The target is 50S ribosomal protein L6.

Target sequence: MVIGVTEGFTKKLQLVGVGYRAAVKGNVINLSLGFSHPVDHQLPAGITAECPTQTEIVLKGADKQVIGQVAADLRAYRRPEPYKGKGVRYADEVVRTKEAKKK

Starting antibody Fv, numbered sequentially along each chain: VH: QVQLVQSGAEVKKPGASVKVSCKASGYTFTDHWLHWVRQAPGQGLEWMGYIVPLGGITKYHQNFKDRVTMTRDTSISTAYMELSRLRSDDTAVYYCARASQDEDRPGVIEYWGQGTTVTVSS VL: DIVMSQSPSSLSASVGDRVTITCKSSQSLYNSNINRNVLAWYQQKPGKSPKLLIYWASTRESGVPDRFSGSGSGTDFTLTISSLQPEDFATYYCQQDYSDYTFGQGTKLEIK

Every structure and outcome here comes from computed predictions of the interface, with no affinity ever measured.

The first variant carries H:E103D, and its predicted binding is weaker than the starting design's. (H: and L: mark the antibody's heavy and light chains, and target residues have no prefix.) In CDR-H3, H:E103 forms a hydrogen bond with Y20 and a salt bridge with K86. Aspartate keeps the charge but is one carbon shorter, and the model cannot place this variant reliably. The shorter side chain may struggle to reach those partners.

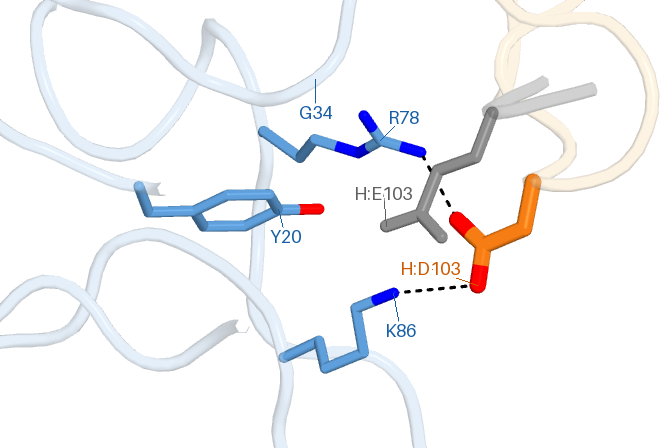
H:E103D beside Y20, G34, R78 and K86, with the old side chain in gray, the new one in orange and target residues in blue. These views use one predicted model apiece and draw its polar contacts as dashes; the text follows the consensus of the predictions, so the two can differ.

H:W33Y, in CDR-H1, is predicted to be deleterious. The tryptophan lies against F35, H37 and Y77, a cluster of target rings well suited to its broad, flat surface. With tyrosine there is no dependable bound structure to inspect, but a smaller ring would plausibly cover less of that patch.

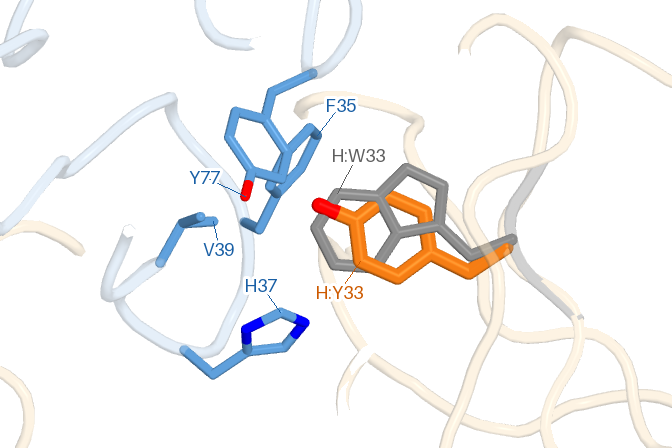
H:W33Y laid onto the earlier design's pose, with target residues F35, H37, V39 and Y77.

In CDR-L3, L:D97H makes the antibody less likely to bind, by the model. The original aspartate hydrogen-bonds to S36. Histidine replaces a small acid with a bulkier, rigid ring that may fit poorly here, though the variant's position on the target is too uncertain to confirm this.

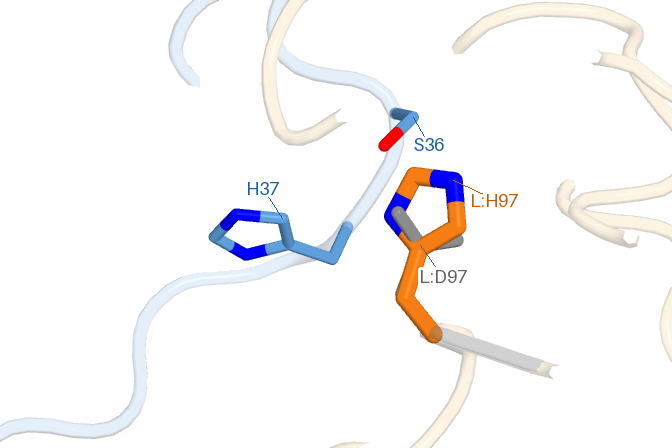
L:D97H overlaid on the earlier design's pose, near target residues S36 and H37.

The swap H:D31L is predicted to weaken binding. This CDR-H1 aspartate makes a salt bridge with R79, and leucine has no charge to offer the arginine. Losing that pairing is the likely cost, although the model settles on no convincing arrangement for the new complex.

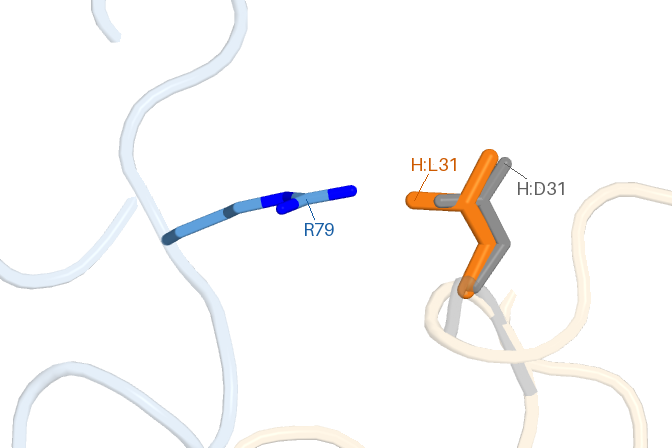
H:D31L and target residue R79, with the variant placed on the earlier design's pose.

Predicted binding is also weaker with H:V52I, in CDR-H2. The valine rests against Y77, and isoleucine keeps its branched, hydrophobic character while adding a carbon. The new contacts cannot be read with confidence. One possibility is that the space beside Y77 is already filled, so even a conservative enlargement crowds it.

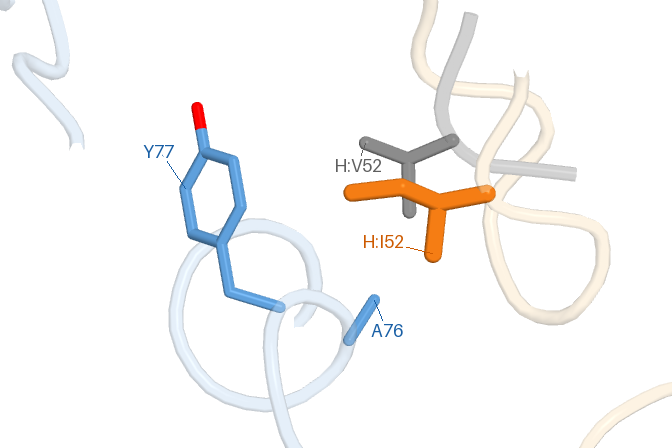
H:V52I next to target residues A76 and Y77.

H:G55A, in the same loop, is predicted to be beneficial. Glycine only grazes A76, whereas alanine sits against D73 on the same target helix. Elsewhere, the hydrogen bond from H:E103 to Y20 drops out. The added methyl group probably fills a small gap, and alanine may also make the loop less flexible. This variant becomes the best design so far, and H:G55A is carried forward.

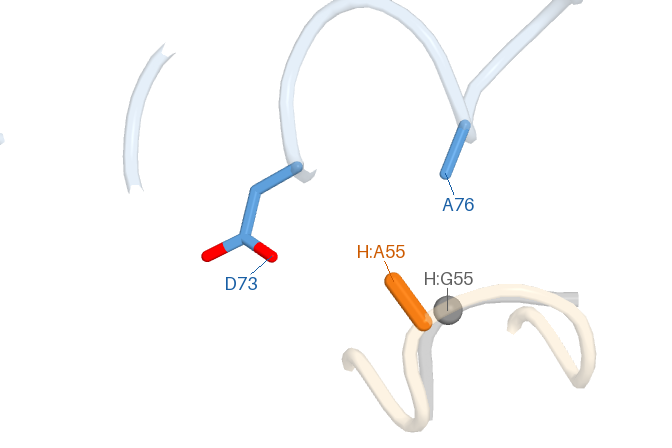
H:G55A with target residues D73 and A76.

On that background, H:G107M in CDR-H3 is predicted to be damaging. The glycine makes only glancing contact with F35 and S36, and the methionine variant yields no trustworthy pose. Light contact need not mean spare room: a long side chain may crowd this spot, or the loop may need glycine's backbone freedom.

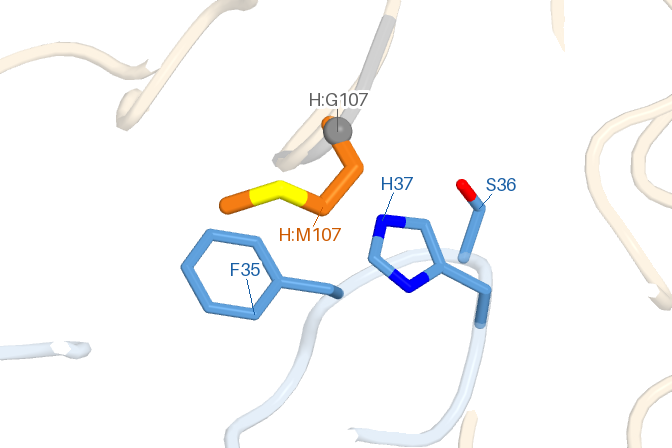
H:G107M laid onto the earlier design's pose, beside target residues F35, S36 and H37.

With L:Y98D, in CDR-L3, predicted binding is far weaker. The tyrosine just brushes S36, H37 and P38, and the variant cannot be positioned with any certainty. Such light contacts do not explain so large a loss. The ring may help support the antibody's own loops, or a new negative charge beside L:D97 may be unfavorable.

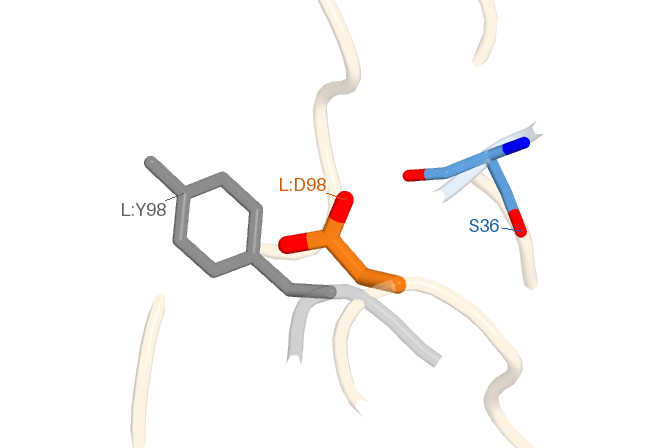
L:Y98D near target residue S36.

One position earlier, L:D97L is predicted to strengthen binding greatly. Where aspartate made a hydrogen bond to S36, leucine packs against that serine and has a backbone hydrogen bond with it. L:W56 also comes into contact with S36. Burying a charge is costly because it must shed water, so a nonpolar side chain of similar size may enclose the serine more cheaply. L:D97L joins H:G55A in the best design so far.

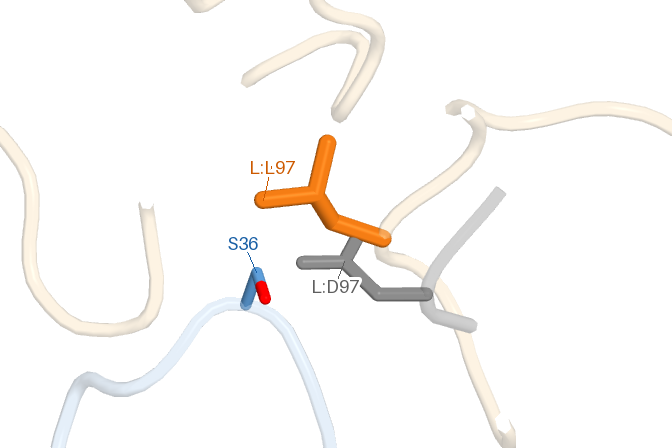
L:D97L alongside target residue S36.

The CDR-H2 variant H:Y50L is less likely to bind, by the model. Tyrosine lightly touches H37 and V39, while leucine keeps no consistent contact with the target. H:W33 also loses its packing against H37, and H:P106 loses its backbone hydrogen bond with S36. These knock-on losses suggest that the tyrosine helps hold other interface residues in position.

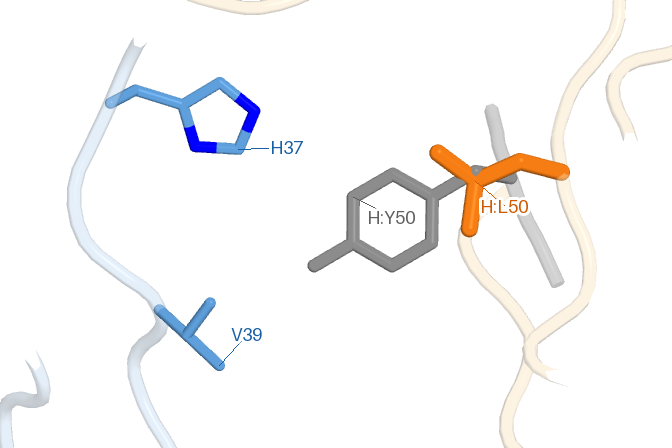
H:Y50L with target residues H37 and V39.

H:D102W, in CDR-H3, is predicted to be neutral. The aspartate hardly reaches R78, whereas tryptophan lies against R79 and E81, and H:P106 gains contact with R78. The added contact brings no clear benefit, perhaps because these charged residues are about as well served by water as by a large ring. The aspartate stays.

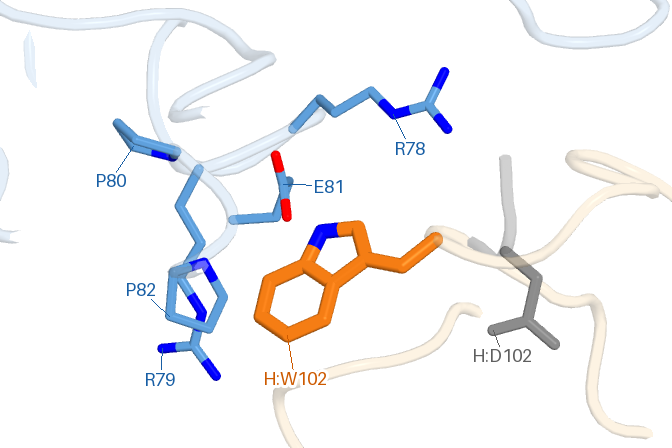
H:D102W beside target residues R78, R79, P80, E81 and P82.

In CDR-L1, L:I34H is predicted to be advantageous. In the best design so far, the isoleucine sits against the target's G34. Histidine preserves that contact and adds a hydrogen bond to the backbone of F35, which may be why a polar ring suits this stretch of target loop.

The surroundings adjust too. H:E103 regains its hydrogen bond to Y20 and now packs against Y20 and G34, while packing is lost between H:E103 and K86, H:W33 and H37, and H:P106 and G34. The gain could reflect this whole rearrangement, and the swap is kept.

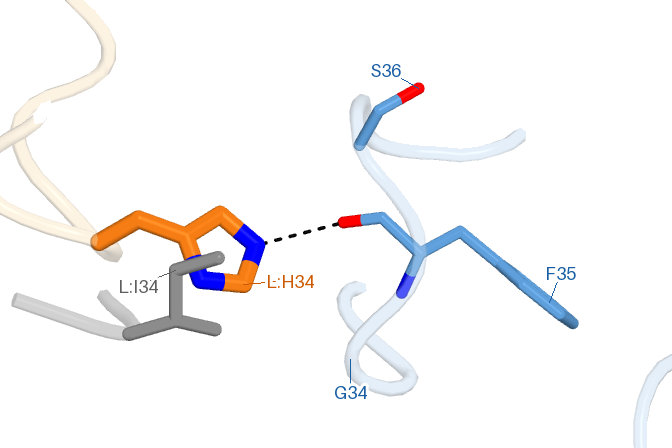
L:I34H with target residues G34, F35 and S36.

Back in CDR-L3, L:L97Y is predicted to be strongly deleterious. At this stage the leucine's main contact is the backbone hydrogen bond with S36, which tyrosine retains while also pressing against the serine. H:P106 shifts its packing from S36 to G34, H:E103 loses contact with G34, and H:W33 loses V39. The large ring seems to fit only at the expense of the wider interface. Together with the earlier histidine result, this suggests that rings suit the position poorly, and leucine remains.

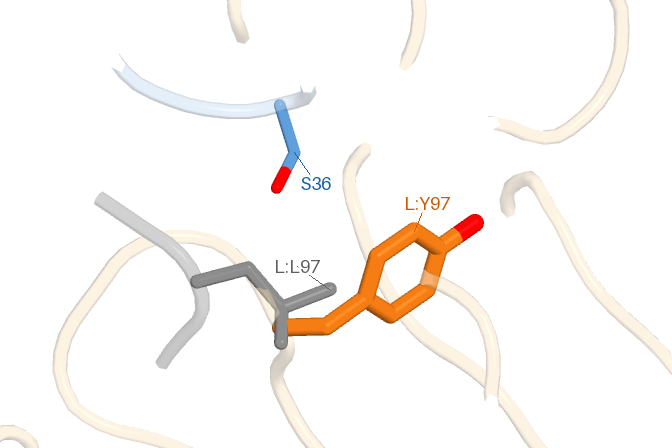
L:L97Y next to target residue S36.

H:Q101M leaves predicted binding about the same. Glutamine and methionine at this CDR-H3 position both lean on F35 and have a backbone hydrogen bond with R78. The glutamine's amide tip appears dispensable, since another flexible side chain of similar length does the same job. The swap is not carried forward.

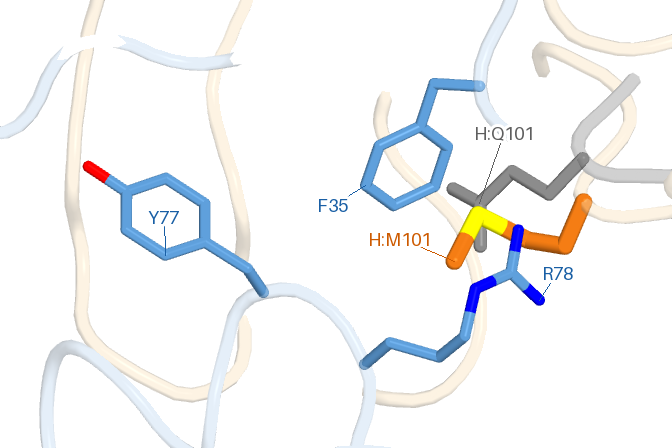
H:Q101M among target residues F35, Y77 and R78.

Nearby, H:E103Q is predicted to be tolerated, with no clear gain or loss. Glutamine keeps the hydrogen bond to Y20 and the packing against Y20 and G34, and the salt bridge with K86 becomes a hydrogen bond. L:N33 also picks up a hydrogen bond to S32. Set beside the aspartate variant, which was made on an earlier background, this suggests that reach matters more than charge here. The best design so far keeps its glutamate.

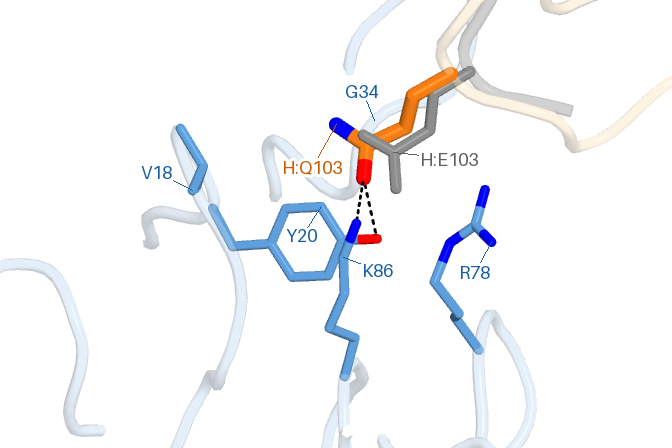
H:E103Q with target residues V18, Y20, G34, R78 and K86.

With H:T30D, in CDR-H1, predicted binding is stronger. Threonine hydrogen-bonds to R79, while aspartate only skims it, so the direct contacts do not account for the improvement. Extra negative charge beside H:D31 may attract the arginine without close contact. The swap is kept.

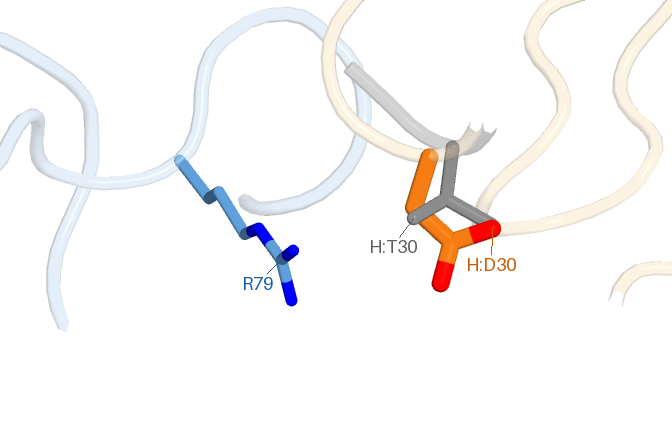
H:T30D near target residue R79.

The best design overall combines H:T30D, H:G55A, L:I34H and L:D97L. Its predicted binding is far stronger than the starting design's, and its interface is modelled with confidence.

Final sequence: VH: QVQLVQSGAEVKKPGASVKVSCKASGYTFDDHWLHWVRQAPGQGLEWMGYIVPLAGITKYHQNFKDRVTMTRDTSISTAYMELSRLRSDDTAVYYCARASQDEDRPGVIEYWGQGTTVTVSS VL: DIVMSQSPSSLSASVGDRVTITCKSSQSLYNSNHNRNVLAWYQQKPGKSPKLLIYWASTRESGVPDRFSGSGSGTDFTLTISSLQPEDFATYYCQQLYSDYTFGQGTKLEIK

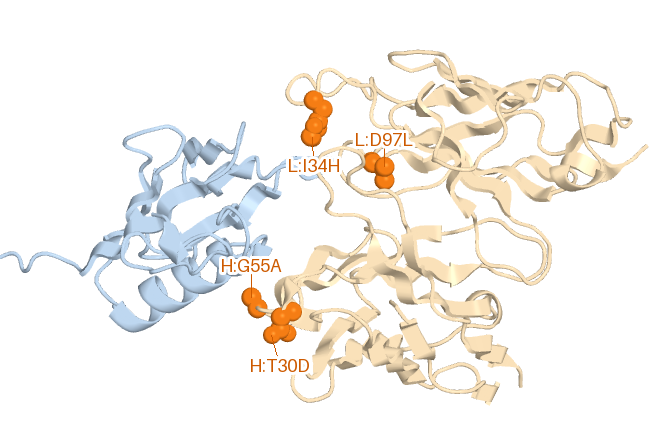
The whole final complex, with the target in pale blue, the antibody in pale orange and the side chains that differ from the start as orange spheres.

The predictions favor a binder that surrounds the target's G34 to H37 loop with close packing and hydrogen bonds. S36 is met by L:N31, L:V38, L:L97 and H:P106, with leucine preferred at L:97 over the acid and both rings tried. A histidine at L:34 bonds to the backbone of F35, L:Y101 engages H37, and L:N33 reaches the neighboring R21 and S32.

Toward the helix carrying D73, A76 and Y77, the model favors nonpolar side chains of well-matched size. The broad ring of H:W33 spans F35, V39 and Y77, while H:V52, H:L54, H:A55 and H:I57 line the helix. Near R79 it prefers acidic residues at H:30 and H:31. Position H:103 appears to need the length of glutamate or glutamine to reach Y20 and K86, and H:101 accepts glutamine or methionine against F35.

The predictions argue against shortening H:E103, shrinking H:W33, making H:D31 nonpolar, or adding bulk at H:V52 and H:G107. They also favor keeping the tyrosines H:Y50 and L:Y98, which seem to matter more than their faint contact with the target would suggest.